How can a binder grip exposed leucine and tyrosine side chains while also satisfying the polar groups and loop backbone around them? That is the problem posed by this site on a VOC family protein from Actinomycetes, and the binder facing it is a nanobody.

Target sequence: MGPLADAEVVAFVPSSDLTRSGKFFAEVLGLTIVEATLYAVVARGAGTTVRITLVNELAPQPFTVLGWVVPDIGRAVADLTEHGVVFLRYPGMPQDVAGVWASPSGDKVAWFADPDGNVLSLTEFAGQLVTGAC

Starting nanobody: EVQLVESGGGLVQPGGSLRLSCAASDYTSSILGIGWYRQAPGKGREFVAAIYRNGGTFYADSVKGRFTISRDNSKNTVYLQMNSLRAEDTAVYYCAAALRNTEGPDYWGQGTQVTVSS

This is the structural model for those sequences.
């Protein structure tokens, strides 16, 4: 067994404004703020611990830094849109009107940004309750 | 080196108000966050409120709506206005400053006692 195989992962997300980020993760994404300090806010949802860390300068990158697996991406997208999230659209990607991309394997993905421009995602895996190979 | 000096603690009745001050020496724009922790007898230190370099603020749920943190940049002083005080707010209040996003504050004050008692 590898040294971290049974360890829980903590995600780190940079922020230039902890008040704004904390509000987004708590009020828009629905995570619970479990800790706050002078330099970080820690949010928790089912199976996810996210440390939102204050940085002086932030240059967000065009790749996904944090994502959630959801059982119904259509519902999740609708709920987040109702909370003011605008889902990202990429040139050349066959996304539906709500911004959901369906992969050839049947997995569905949608992308959005936090207030600092960090790219976040939702994924609905095809066959999420399969008991064997997919 | 940053030195933090708290003042304004004391004895107050429930429902009352106090204003804590934290004066910082050798203070520069390098401070990421400055604010307050508190420690009740037999408990660990808990986060109370912070004001960040960009002026944003954050509060622990237990004090939100009752406490207000503010900063006077001309005096390098941070204030904690504590209203609607309750017995459970009784604690030693520590000013703290973080210069980096490390595992904890880089500097601590000596603490000021706040006692809420009928």

All structures and binding changes here are computational predictions, not observations. Residues are numbered sequentially along each chain, without an antibody numbering scheme. Each trial mutates the reference, meaning the best nanobody so far.

What does Gly35Tyr + Tyr52Met + Phe58Val do to the starting design?

Result: The modelled interface deteriorates sharply, and no reliable binding pose emerges. In CDR2, Tyr52 normally lies against target Leu18, Leu38 and Leu54, and Phe58 against target Ile33, Ala36 and Val41. Removing both rings may uncover this hydrophobic surface, while Tyr35 may crowd target Leu38.

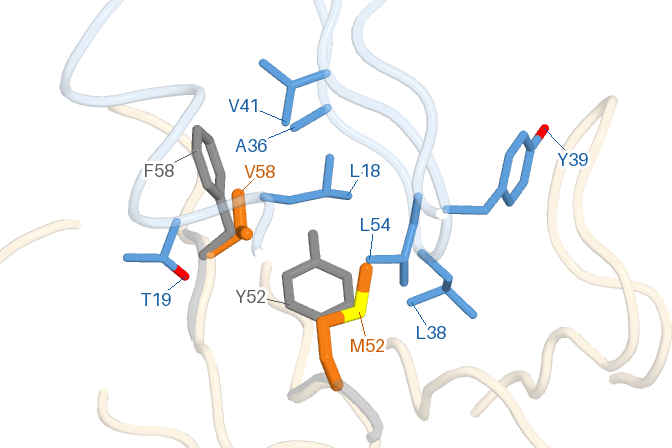
Tyr52Met + Phe58Val is overlaid on the earlier pose near target Leu38 and Val41, with old side chains gray, new ones orange and target residues blue. In every panel, a dashed line is a polar contact in that particular model; the discussion ignores those that don't recur across predictions.

How does Phe58Leu + Glu103Arg + Pro105Leu fare?

Result: This variant is expected to be a stronger binder and becomes the reference. Leu58 still touches target Ala36 and Val41, suggesting that a ring is unnecessary there. In CDR3, position 103 loses its backbone hydrogen bond to target Tyr39, while Leu105 gains one. Tyr52 shifts its hydrogen bond from the backbone of target Thr37 to that of Leu38. No single mutation can be credited.

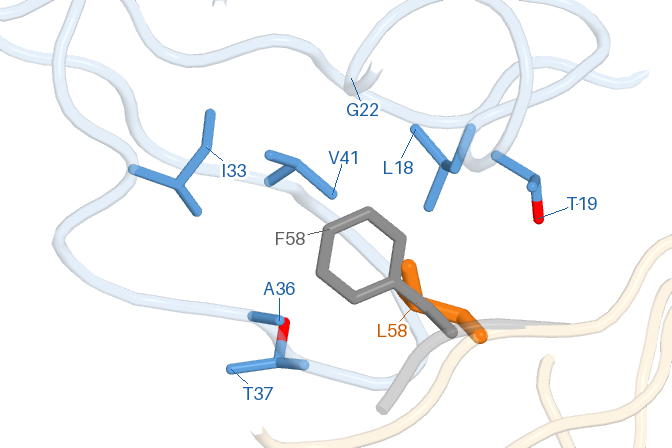
Phe58Leu is shown beside target Ile33, Ala36 and Val41.

What follows from Leu32Met + Gly56Ala?

Result: The modelled interface improves, and both mutations are carried forward. Met32 in CDR1 rests on target Leu54 and Asn56, as leucine does. The new methyl of Ala56 reaches target Asp17, and Leu58 gains contact with target Leu18. This packing may outweigh the loss of Tyr52's contact with target Leu18 and Asn54's hydrogen bond to target Asp17.

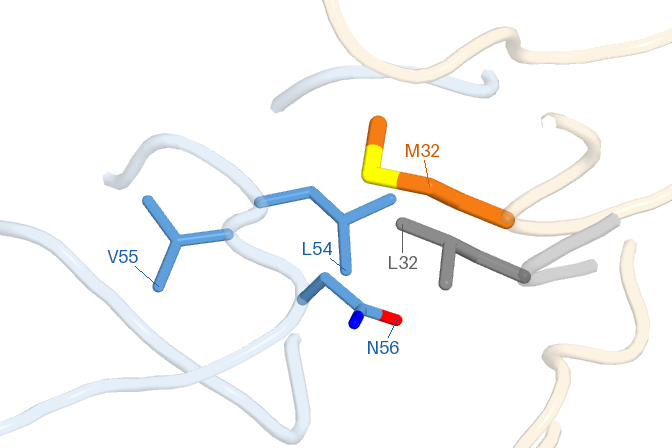
Leu32Met is shown with target Leu54, Val55 and Asn56.

What happens with Tyr52Phe + Ala97Phe + Leu105Trp?

Result: A much weaker binder is expected, with no dependable pose. Phe52 lacks the hydroxyl that presumably bonds to the backbone of target Leu38. Ala97 and Leu105 only graze target Tyr39, and large rings may not fit in their places.

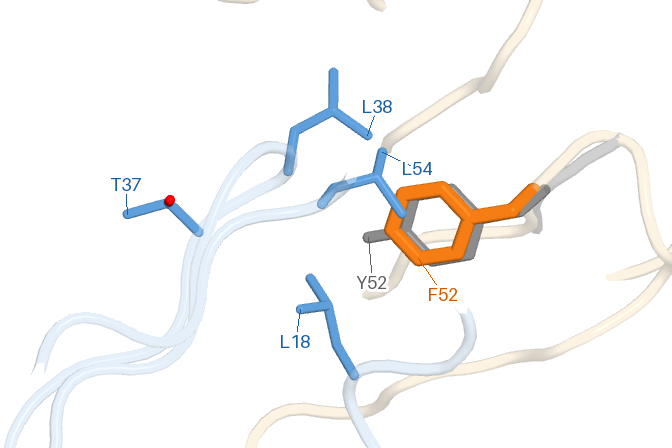
Tyr52Phe is overlaid on the earlier pose near target Leu38 and Leu54.

How does the nanobody respond to Ala56Leu + Ala97Lys?

Result: Its modelled interface deteriorates greatly, leaving its placement uncertain. Leucine may be too bulky where Ala56 meets target Asp17, and Lys97 could bury a charge near target Leu38 and Tyr39.

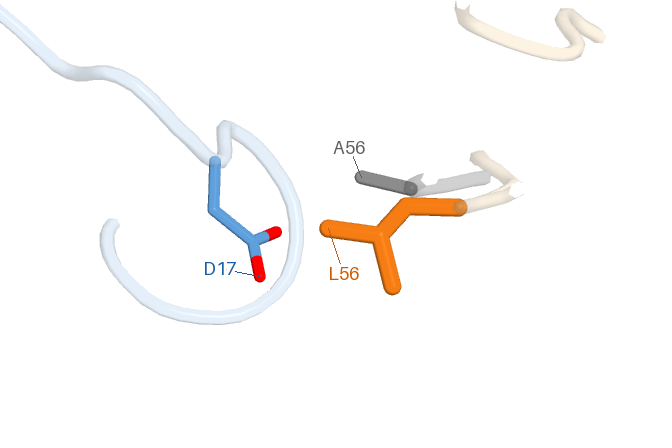
Ala56Leu is shown next to target Asp17.

What is the effect of Tyr52Met + Ala56His + Arg100Leu?

Result: The variant is expected to be a far weaker binder and has no convincing pose. Methionine cannot reproduce Tyr52's hydrogen bond. The other mutations may also disturb Ala56's contact with target Asp17 and Arg100's with target Asn56.

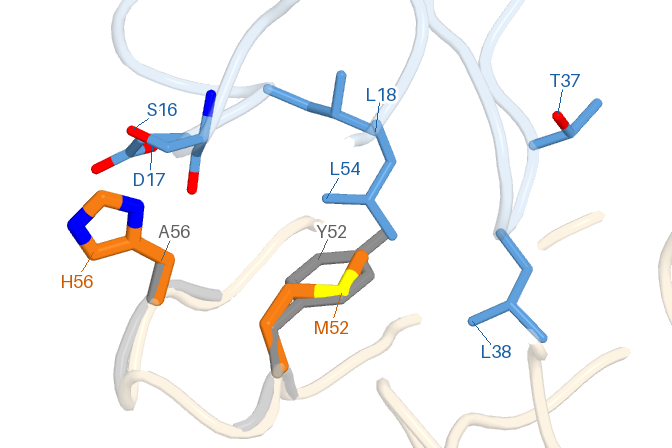
Tyr52Met + Ala56His is placed on the earlier pose beside target Asp17 and Leu38.

Where does Tyr52Asn + Leu58Gln lead?

Result: There is a large deterioration in the modelled interface, and the pose is unresolved. In the reference, Tyr52 covers target Leu38 and Leu54, while Leu58 covers target Leu18, Thr19 and Val41. Polar amides probably suit this mostly greasy surface poorly.

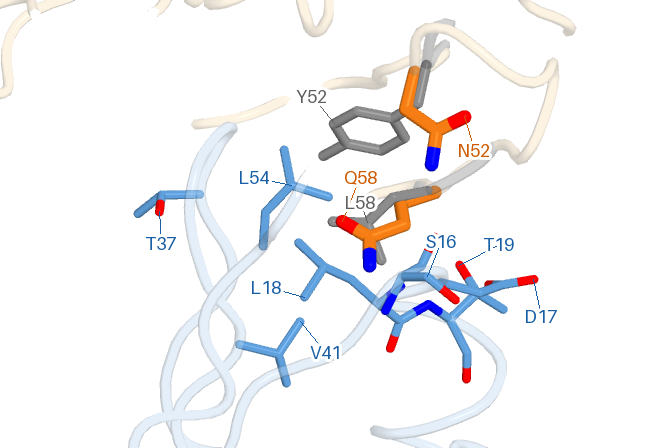
Tyr52Asn + Leu58Gln is overlaid on the earlier pose near target Leu18, Val41 and Leu54.

And what about Tyr52Asn + Leu105Ile?

Result: A much weaker binder is again expected, without a trustworthy pose. Leu105Ile is a conservative exchange at a residue that only brushes target Tyr39. Suspicion therefore falls on losing Tyr52, although this trial does not isolate it.

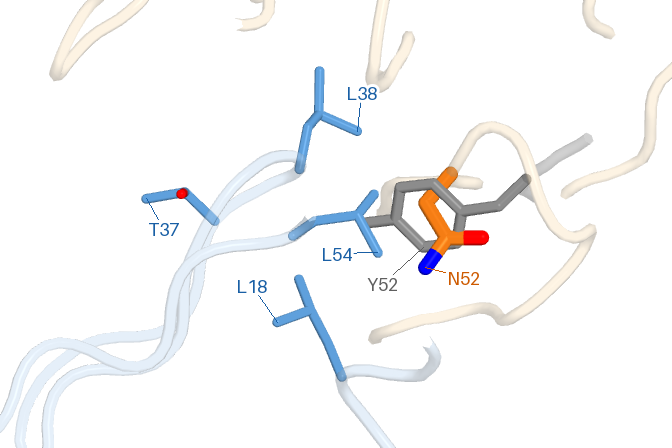
Tyr52Asn is shown among target Leu18, Leu38 and Leu54.

What comes of Met32Phe + Asn54Leu + Ala98Tyr?

Result: The modelled interface deteriorates severely, with no clear pose. Leucine cannot replace Asn54's hydrogen bond to the backbone of target Ser16. Rings may also overfill the spaces where Ala98 meets target Leu38 and Tyr39 and where Met32 meets target Leu54.

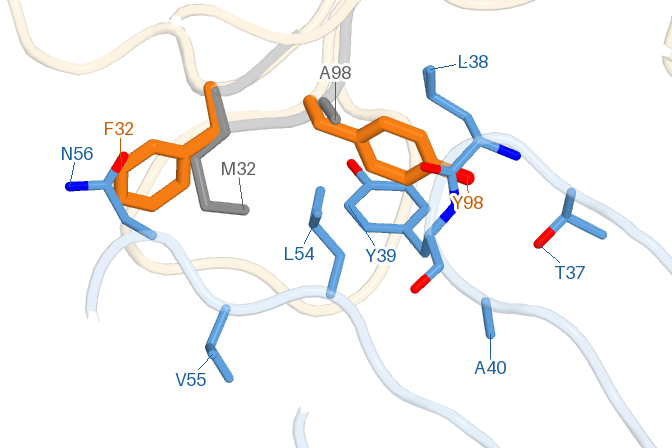
Met32Phe + Ala98Tyr is placed on the earlier pose near target Leu38, Tyr39 and Leu54.

How does Thr57Met + Ala97Ile compare with the reference?

Result: It is expected to be a weaker binder. Position 57 bonds to target Thr19 through its backbone, so methionine preserves that link. Ile97 only skims target Leu38, and Leu58 loses contact with target Leu18, which may account for some of the decline.

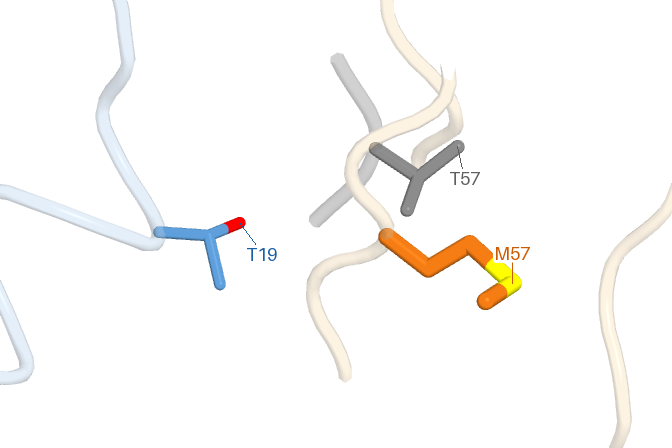
Thr57Met is shown beside target Thr19.

What does Thr102Lys + Leu105Pro change?

Result: The modelled interface improves, making this the reference. Restoring the original proline turns a glancing contact with target Tyr39 into close packing, while position 102 stays marginal. Proline often sits well against aromatic rings, a plausible explanation, though Lys102 may contribute too.

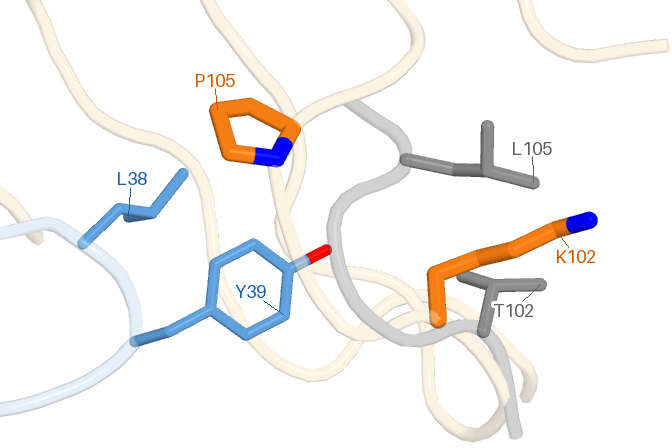
Thr102Lys + Leu105Pro is shown near target Leu38 and Tyr39, with the old binder overlaid on the new pose.

How does Ala56Ser + Lys102Ser + Arg103Pro turn out?

Result: A weaker binder is expected. Ser56 makes less contact with target Asp17 than alanine does, and Asn54 switches its hydrogen bond from target Ser16 to Asp17. Leu58 trades target Thr19 for Ala36, and Ala98 loses its packing against target Tyr39, suggesting that both loops sit less snugly.

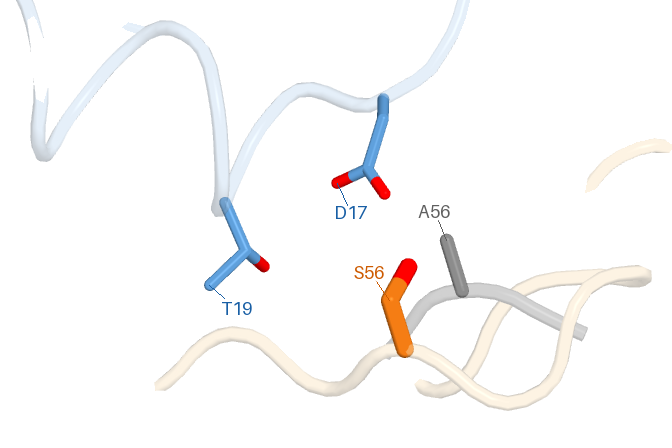
Ala56Ser is shown with target Asp17 and Thr19.

What happens with Asn101Gly + Gly104Asp?

Result: Predicted binding is essentially unchanged, and the reference stays. Position 101 has no lasting target contact with either residue. Asp104 gives up glycine's backbone hydrogen bond to target Tyr39, and Ala56 leaves target Asp17. These losses may be minor, or offset as Leu58 reaches target Ala36.

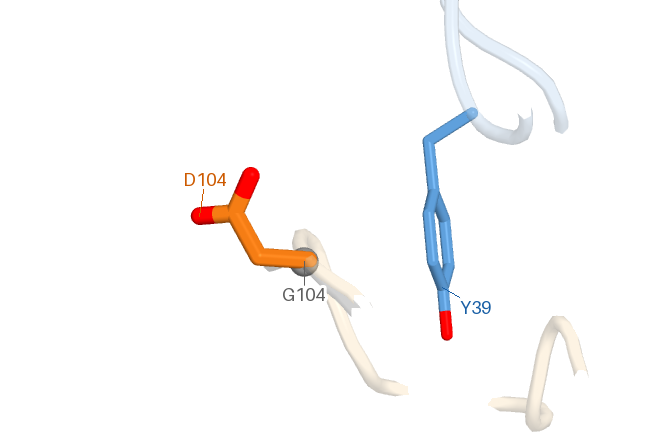
Gly104Asp is shown next to target Tyr39.

What does Ile34Val + Tyr52Asp bring?

Result: The modelled interface deteriorates steeply, and no credible pose remains. Ile34 has little contact with target Leu38, so the likelier cause is Asp52, which puts a short, charged side chain where a ring covers target Leu38 and Leu54.

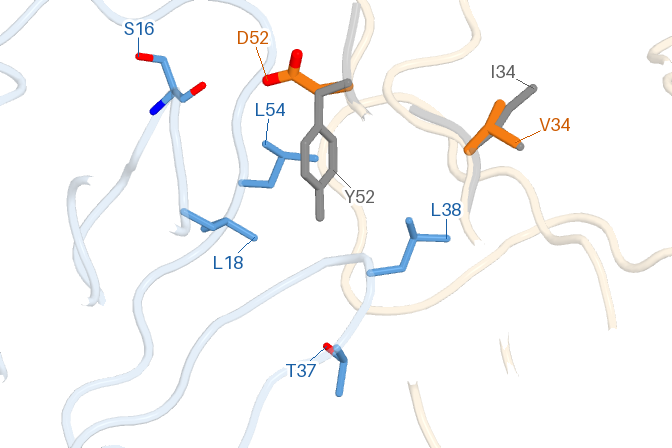
Ile34Val + Tyr52Asp is overlaid on the earlier pose near target Leu38 and Leu54.

How does Asn54His + Ala96Tyr fare?

Result: This variant is expected to be a far weaker binder and cannot be placed reliably. Histidine may miss Asn54's hydrogen bond to target Ser16, while tyrosine may not fit where Ala96 lies near target Leu38.

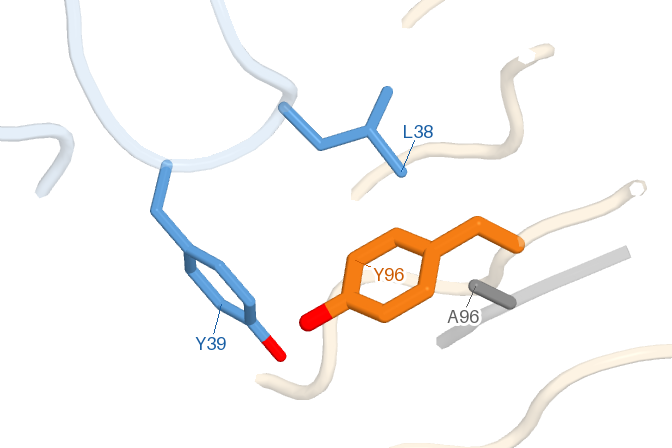
Ala96Tyr is shown with target Leu38 and Tyr39.

What follows from Gly35Met + Asn54Ser + Ala97Trp?

Result: The modelled interface deteriorates greatly, with no settled pose. Two small residues bordering target Leu38 become bulky, possibly crowding it out. Serine may also be too short to reach the backbone of target Ser16.

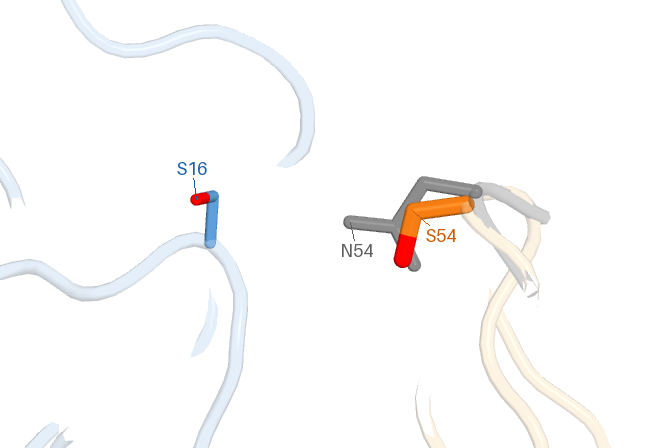
Asn54Ser is placed on the earlier pose beside target Ser16.

What is the effect of Arg100Leu + Arg103Pro?

Result: A much weaker binder is expected. Yet Leu100 still lies against target Asn56, position 103 still grazes target Tyr39, and only Ala56's contact with target Asp17 disappears. The contacts do not explain so large a drop.

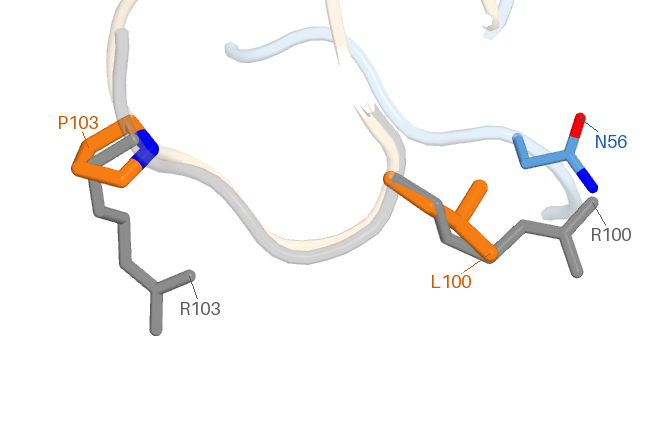
Arg100Leu + Arg103Pro is shown with target Asn56.

Where does Asn54Thr + Arg103Leu lead?

Result: The modelled interface deteriorates. Thr54 loses asparagine's hydrogen bond to target Ser16 and finds no stable substitute, while position 103 stays peripheral. Ala56 leaves target Asp17, and Leu58 trades target Thr19 for Ala36, which suggests a loosened CDR2.

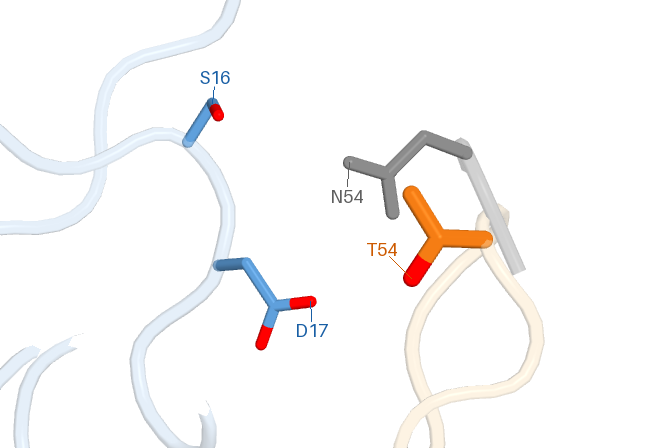
Asn54Thr is shown beside target Ser16 and Asp17.

Which design is best overall?

It is the reference established by Thr102Lys + Leu105Pro, which differs from the start by Leu32Met + Gly56Ala + Phe58Leu + Thr102Lys + Glu103Arg. It is expected to be a much stronger binder than the starting nanobody, though confidence in its modelled interface is moderate.

Final nanobody: EVQLVESGGGLVQPGGSLRLSCAASDYTSSIMGIGWYRQAPGKGREFVAAIYRNGATLYADSVKGRFTISRDNSKNTVYLQMNSLRAEDTAVYYCAAALRNKRGPDYWGQGTQVTVSS

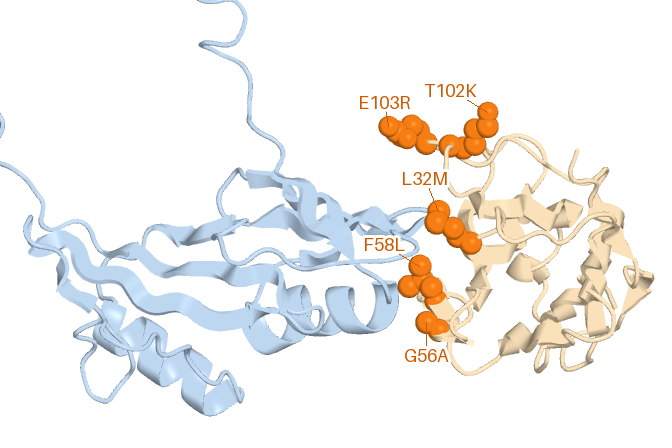
The final complex shows the target in pale blue and the binder in pale orange, with side chains that differ from the start as orange spheres.

What does this target want from a binder?

The predictions favor surrounding target Leu38 with the binder's aromatic Tyr37, Phe47 and Tyr52 and its small Ala98, with both tyrosines bonding to the target backbone. Target Tyr39 takes packing from Pro105 and backbone hydrogen bonds from Leu99 and Gly104. Elsewhere on the binder, the predictions favor medium hydrophobic side chains at 32 and 58, alanine at 56, and asparagine at 54 to reach target Ser16.

They disfavor replacing Tyr52 or Asn54, enlarging binder positions 35 and 96 to 98, and combining Arg100Leu with Arg103Pro. Because every trial combines mutations, each preference at a single position remains an inference.